The target, a DUF4376 domain-containing protein from Morganellaceae: MEFKGTPAPWIISDSGHSIMDSEQFIFADVRRHAILCRWHEKGFEYWDDEGASKDIGIETKQANANLIAAAPELLKALRELIQTHEYSLRIGYERIIELGGDCDSPELMINKDSSLNKAKAAIAKALGQQ

The starting design, a 78-residue minibinder: GEPPTPEQKAILKRILLRLIEMLHDVLDSEDDAAEIEAEAEEIGDEEIAELAKQRQEDLEKAKKAVGEAMHIVKKKLD

The two are predicted to dock like this:
């Protein structure tokens, strides 16, 4: 489950419009103007009719750019956090069994954790597995 | 003419999506040209300001042409 996209870091260009790789090649743009993808099916006659397109504004565009640029770091951090958590569950389980105790298996505990399941689903989506 | 087949409709919808993507580029370029004009005026560079102004006029024509193409495609889907 290796991320195959452009390696981190992703850098926002000086204009705030573009996302660059570490060698400063622009590989994505962050749009301020949004056009409804299927505006022609939503009762609009023209692409620029009120409601068929919008200017999301500079502040919203910048917020989107910041999150996009942080995506590889967020993905890596979340994967590492999950890995550390699951390792701790395994070590804890093995210690309890070694001492003669009884507890839920790591797999059962993981399946019960809704926040962990949401995180794994987000990672799967990011890796194109959903 | 005859109404489009389902396959032809799928192709027309794909064309419309590409025109939307082109229009996004035109709109972004128009914003960029306006920023260049403002920045050129800030430093007093009249040559760059005039080139940016001419670019905006060209982009307005491109916007109109893409919009007309989108309308033609929409009418074929109706």
């Amino acid at each position: 489950m290796e991320f195959k996209g452009t390696p981190a870091p992703w850098i926002i260009s000086d204009s705030g419009h573009s996302i660059m790789d570490s060698e400063q090649f622009i590989f994505a743009d962050v749009r301020r103007h949004a056009i409804l993808c299927r505006w022609h099916e939503k009762g609009f006659e023209y692409w620029d009719d009120e409601g068929a397109s919008k200017d999301i504004g500079i502040e919203t565009k910048q917020a989107n750019a910041n999150l996009i640029a942080a995506a590889p770091e967020l993905l890596k951090a979340l994967r590492e956090l999950i890995q550390t958590h699951e390792y701790s569950l395994r070590i804890g389980y093995e210690r309890i069994i070694e001492l003669g105790g009884d507890c839920d298996s790591p797999e059962l505990m993981i399946n019960k954790d809704s926040s962990l399941n949401k995180a794994k689903a987000a990672i799967a989506k990011a890796l194109g597995q959903q | 003419g005859e109404p489009p087949t389902p396959e032809q409709k799928a192709i027309l919808k794909r064309i419309l999506l590409r025109l939307i993507e082109m229009l996004h580029d035109v709109l972004d370029s128009e914003d960029d040209a306006a920023e260049i004009e403002a920045e050129a005026e800030e430093i007093g560079d009249e040559e760059i300001a005039e080139l940016a102004k001419q670019r905006q006029e060209d982009l307005e024509k491109a916007k109109k042409a893409v919009g007309e193409a989108m309308h033609i495609v929409k009418k074929k889907l109706d």

The site centered on the target's His33–Ile35 strand, the loop before it carrying Arg31 and Arg32, and a largely aromatic stretch from Trp39 to Trp47. The binder's first helix lay against the strand, with Ile20, Leu23 and His24 around target Ile35, while its second helix met target Trp39, His40 and Glu45–Trp47. All structures and binding effects here were computed, not measured.

Round 1 tried L23M/D32H in the first helix. Leu23 rested against target Ile35 and Trp47, while Asp32 had no lasting contact. Predicted binding surpassed that of the starting design, making this variant the running best. Met23 kept the same partners, His32 reached target His17, and binder Glu35 hydrogen-bonded to that histidine as binder Asp28 left it. Better engagement of His17 or methionine's flexible fit could each explain the gain.

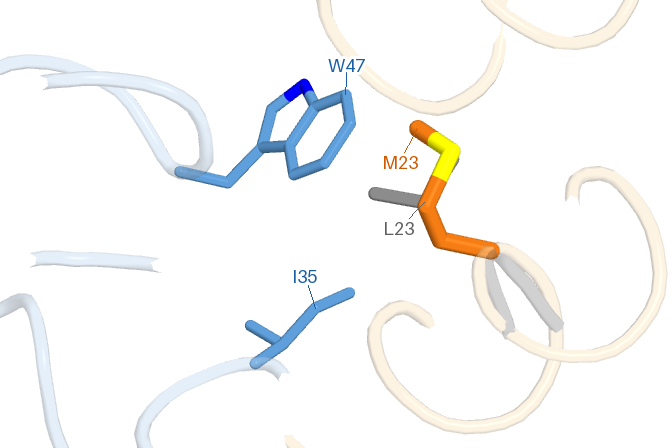
L23M beside target Ile35 and Trp47, with the old side chain gray, the new one orange and target residues blue. In every panel, a dashed line is a polar contact in that particular model; some don't hold up in repeat predictions, and the text doesn't count them.

Round 2 tried L27V/D28L/E35D. On the target, Leu27 touched His33 and Trp47, Asp28 salt-bridged Arg31, and Glu35 hydrogen-bonded to His17. Once these mutations were introduced, the design became a weaker predicted binder. Val27 lost Trp47, Leu28 traded the salt bridge for contact with target Asp29, and Asp35 only grazed His17. Shorter reach and lost charge were both plausible costs.

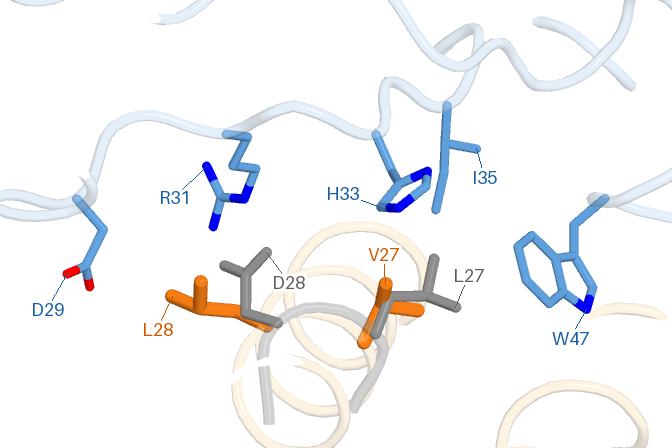
L27V and D28L with target Asp29, Arg31, His33 and Trp47.

Round 3 made H71N/K74W in the second helix. His71 lay against target Glu45 and Tyr46, while Lys74 touched target Trp39 and His40 and salt-bridged Glu45. With the running best as the baseline, the pair sharply lowered predicted affinity. The variant could not be placed reliably, so I can only suspect that a bulky, uncharged indole suited lysine's spot poorly.

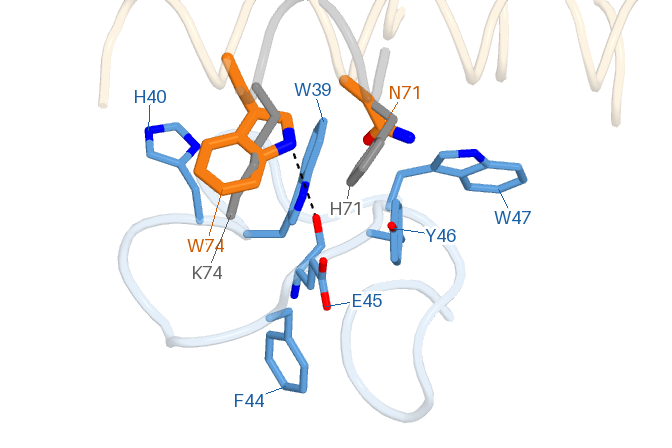
H71N and K74W with target Trp39, His40, Glu45 and Tyr46.

Round 4 tried L17F/M23Y. Leu17 skimmed target Cys37, and Met23 sat against target Ile35 and Trp47. Given these mutations, the expectation was greatly diminished binding. No dependable arrangement emerged. Tyrosine may have been too large for a space that accepted leucine and methionine, though Phe17 could also have contributed.

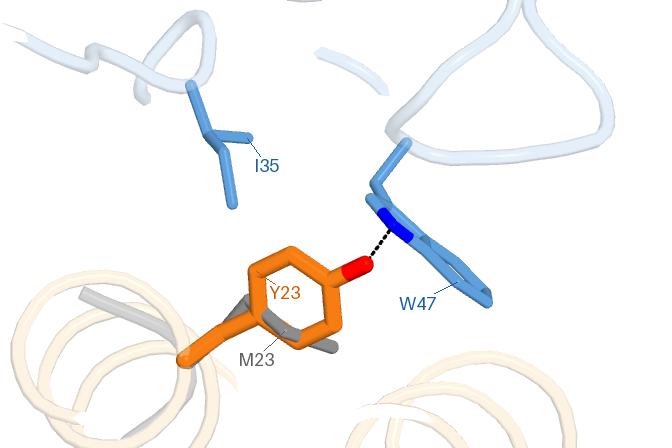
M23Y with target Ile35 and Trp47.

Round 5 tried I11L/H24N/D28N. Ile11 was off the interface, His24 packed against and hydrogen-bonded to target Arg31 and Ile35, and Asp28 paired with that arginine. As I read the prediction, this was a loss for binding. Asn24 retained only packing against Arg31, while Asn28 and Leu11 had no steady partners. A looser hold on the strand and the missing salt bridge probably mattered most.

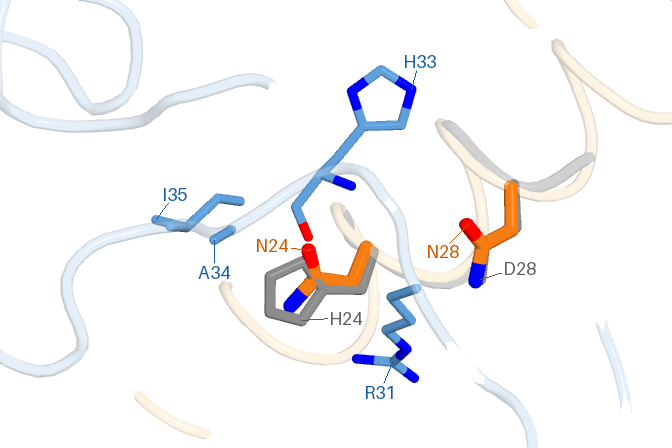
H24N and D28N with target Arg31, His33, Ala34 and Ile35.

Round 6 tried H24L alone, replacing the histidine that lay against target Arg31 and Ile35 and bonded to the latter's backbone. Predicted binding far surpassed that of the running best, and the mutation was kept. Leu24 gave up the Ile35 hydrogen bond, kept its own backbone bond to Arg31, and spread across target Arg31, His33, Ala34 and Ile35. Broader nonpolar coverage of the strand apparently outweighed the lost bond.

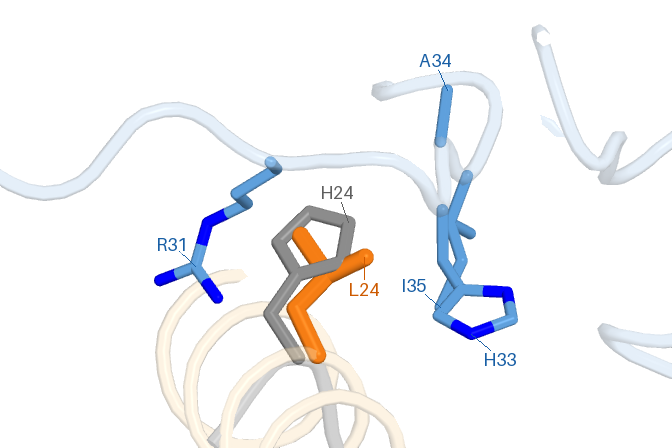
H24L with target Arg31, His33, Ala34 and Ile35.

Round 7 tried P6D at the start of the first helix, where proline had no regular target contact. With it introduced, the modelled binder became neither tighter nor weaker, and Pro6 stayed. Asp6 also found no partner, which likely explained the indifference.

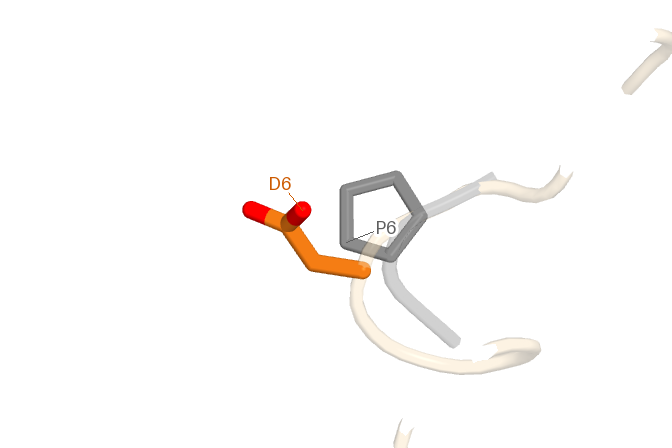
P6D, with no target residue close enough to show.

Round 8 tried M22K/D28E/E30M. Of the old residues, only Asp28 engaged the target, through its salt bridge to Arg31. Against the running best, the trio raised predicted affinity and was carried forward. Glu28 lay along target Arg31 and Arg32 and hydrogen-bonded to the backbone of Arg32 and His33, while binder Asp31 gained a salt bridge to Arg32. Lys22 and Met30 stayed off the interface. Glutamate's extra methylene plausibly supplied the reach, although D28E was never tested alone.

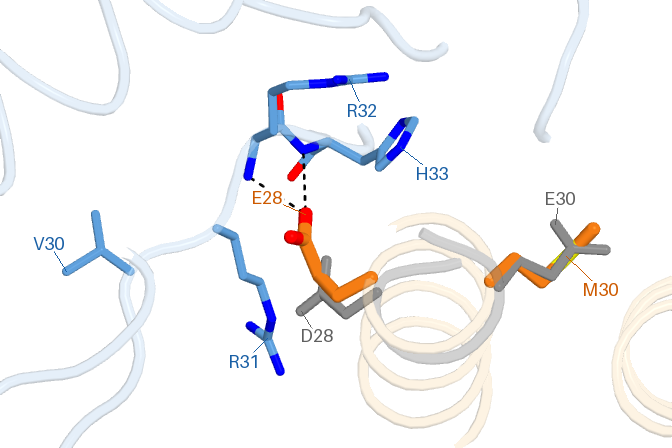
D28E and E30M with target Val30, Arg31, Arg32 and His33.

Round 9 tried D31Q/L77Q. Asp31 salt-bridged target Arg32 and hydrogen-bonded to target His33, while Leu77, near the binder's C-terminus, touched target His40. Given this pair, binding was expected to be much diminished. The complex was too uncertain to read contacts from. Removing a charge at one end of the site and a hydrophobic contact at the other may have loosened both.

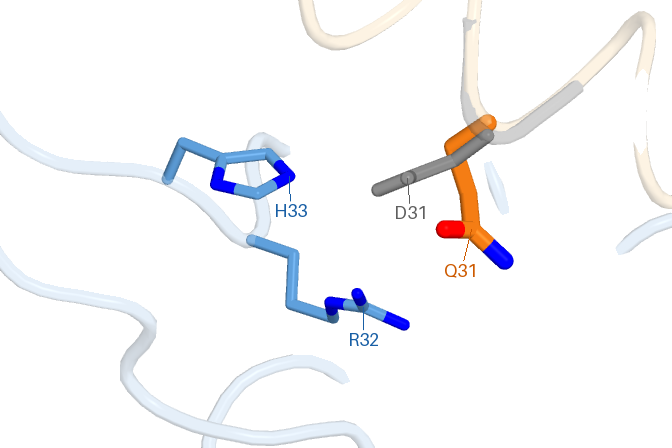
D31Q laid onto the earlier design's pose, with target Arg32 and His33.

Round 10 tried L24M, where leucine covered target Arg31 and His33 through Ile35. The way I see it, this was a predicted loss for binding. Met24 held Arg31 and Ile35 but missed His33 and Ala34, suggesting that an unbranched chain filled the spot less well.

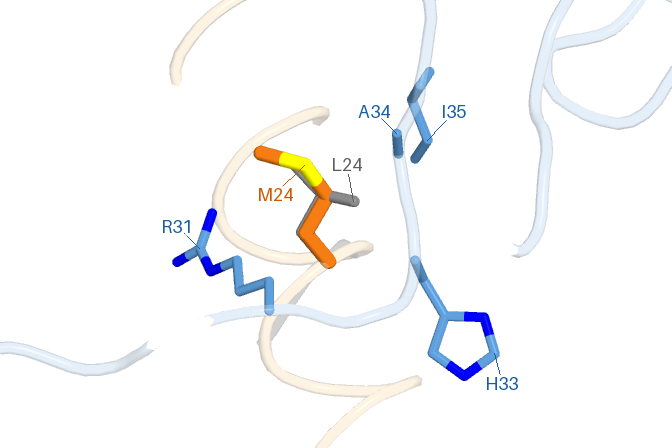
L24M with target Arg31, His33, Ala34 and Ile35.

Round 11 tried I20T/L24N. Ile20 nestled among target Ile35, Cys37 and Trp39, a helical turn from Leu24 on the strand. Computed binding trailed that of the running best. Thr20 kept Ile35 and hydrogen-bonded to Trp39 but lost Cys37. Asn24 bonded to target Arg31 and the His33 backbone but packed less widely. The new bonds, even with contacts gained elsewhere, probably could not repay the cost of stripping water from polar groups.

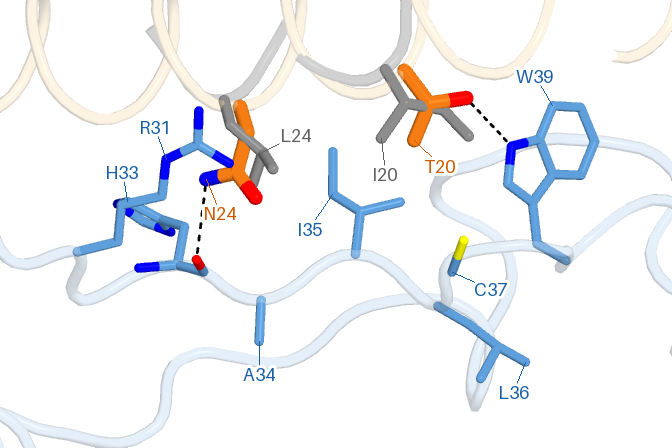
I20T and L24N with target Arg31, His33, Ile35, Cys37 and Trp39.

Round 12 tried E28P/K63Q/K75F. Glu28 held the target's Arg31–His33 segment, Lys63 leaned on target Trp47, and Lys75 by then salt-bridged target Glu45. Once these went in, the design became a far weaker predicted binder. Pro28 touched only His33, Phe75 had no steady contact, and binder Asp31 lost its salt bridge, although Gln63 kept Trp47. Beyond the lost polar contacts, proline may have distorted the helix.

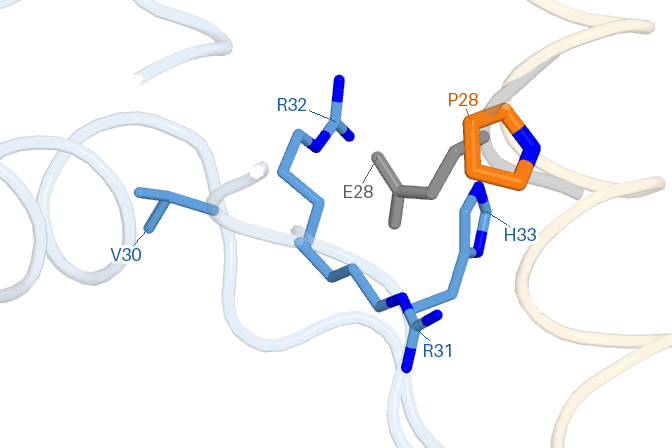
E28P with target Val30, Arg31, Arg32 and His33.

Round 13 tried L24I, exchanging the leucine on target Arg31 and the strand for its isomer. Relative to the running best, this lowered computed affinity. Like methionine, Ile24 reached only target Arg31 and Ile35. Shape seemed to matter beyond hydrophobicity, with leucine's branch, farther from the backbone, fitting better.

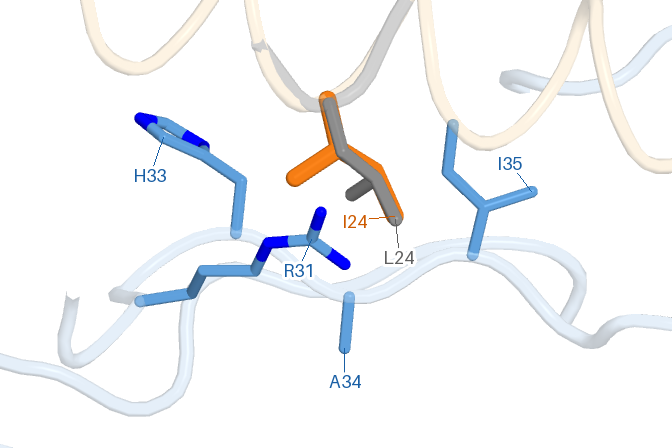
L24I with target Arg31, His33, Ala34 and Ile35.

Round 14 tried H32D/G67A. His32 rested on target His17, and Gly67 brushed target Trp47. Given both mutations, diminished binding was expected. Asp32 scarcely reached His17, and Ala67 added no real contact. Losing the histidine pairing would fit round 1, but neither round isolated it.

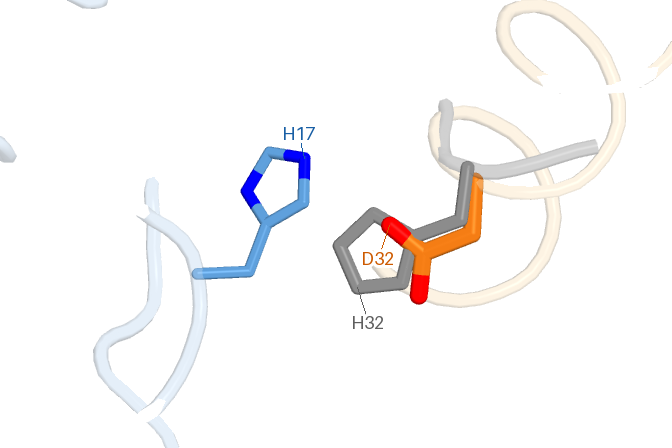
H32D with target His17.

Round 15 tried D25W/E28Q/H71Y. On the target, Asp25 salt-bridged Arg31, Glu28 bonded to the Arg32–His33 backbone, and His71 touched Glu45 and Tyr46. I read the computed result as a loss for binding. Tyr71 kept both partners, but Trp25 found none and Gln28 made only glancing contacts. Removing two negative charges beside the target's arginines was the likely cost.

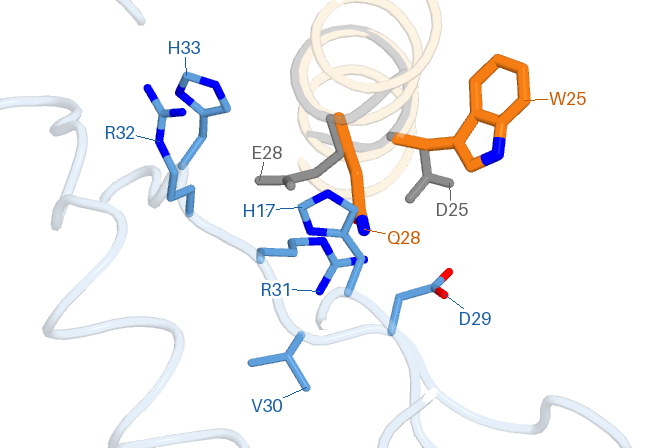
D25W and E28Q with target His17, Arg31, Arg32 and His33.

Round 16 tried L16K/K74N. Both old residues touched target His40, and Lys74 also engaged target Trp39 and Glu45. Predicted binding fell far behind that of the running best. Lys16 hardly met His40, and Asn74 kept only that histidine. Binder Lys13 and Lys75 lost their salt bridges to target Glu41 and Glu45, though binder Asp78 gained a bond to His40. This end of the interface seemingly loosened as a whole.

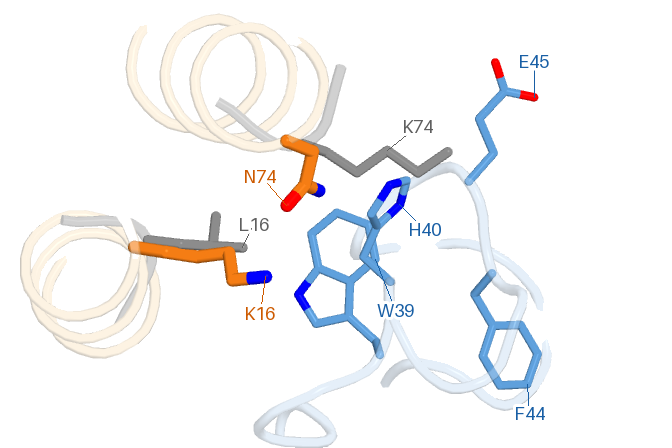
L16K and K74N with target Trp39, His40, Phe44 and Glu45.

Round 17 tried E28L, replacing the glutamate bonded to the target's Arg32–His33 backbone. With leucine introduced, the modelled binder became weaker. Leu28 lay against target His17 and Asp29 instead. Its side chain cannot hydrogen-bond, so this single mutation supported a role for glutamate's polar contacts.

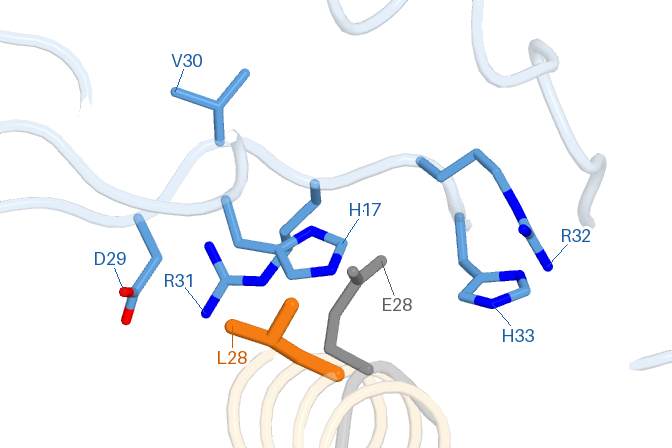
E28L with target His17, Asp29, Arg31, Arg32 and His33.

The overall best came from round 8, carried M22K/L23M/H24L/D28E/E30M/D32H, and was predicted to bind far better than the start, with a confidently modelled interface.

Its sequence: GEPPTPEQKAILKRILLRLIEKMLDVLESMDHAAEIEAEAEEIGDEEIAELAKQRQEDLEKAKKAVGEAMHIVKKKLD

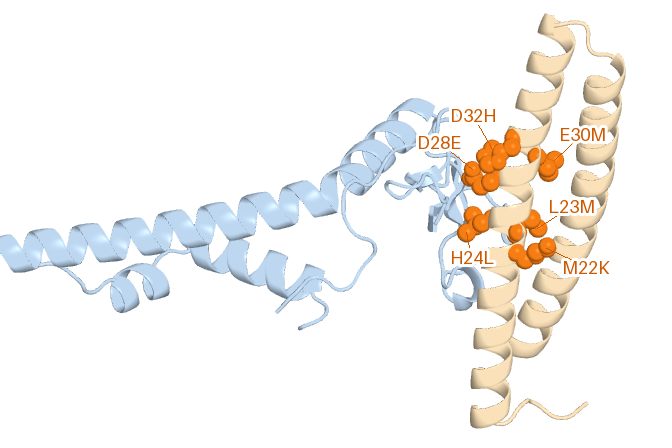
The whole final complex, with the target pale blue, the binder pale orange and side chains that differ from the start as orange spheres.

For this target, the predictions favored a closely fitted nonpolar center on the binder. Leu24 across the target strand had the clearest support, with Ile20, Met23 and Leu27 covering neighboring surface out to target Trp39 and Trp47. Beside that center, they favored acidic binder residues, Asp25, Glu28 and Asp31, facing the target's arginine loop, and more tentatively His32 and Glu35 facing target His17. At the other end, rounds with combined mutations pointed to binder Leu16 and Leu77 against target His40, and long, positive side chains at 13, 74 and 75 near target Glu41 and Glu45.

The predictions disfavored polar or differently shaped replacements for binder Leu24 and uncharged residues at 28. With less certainty about individual causes, they also argued against a bulky aromatic at 23, proline within the contacting helix, and giving up the salt bridges at either end of the site.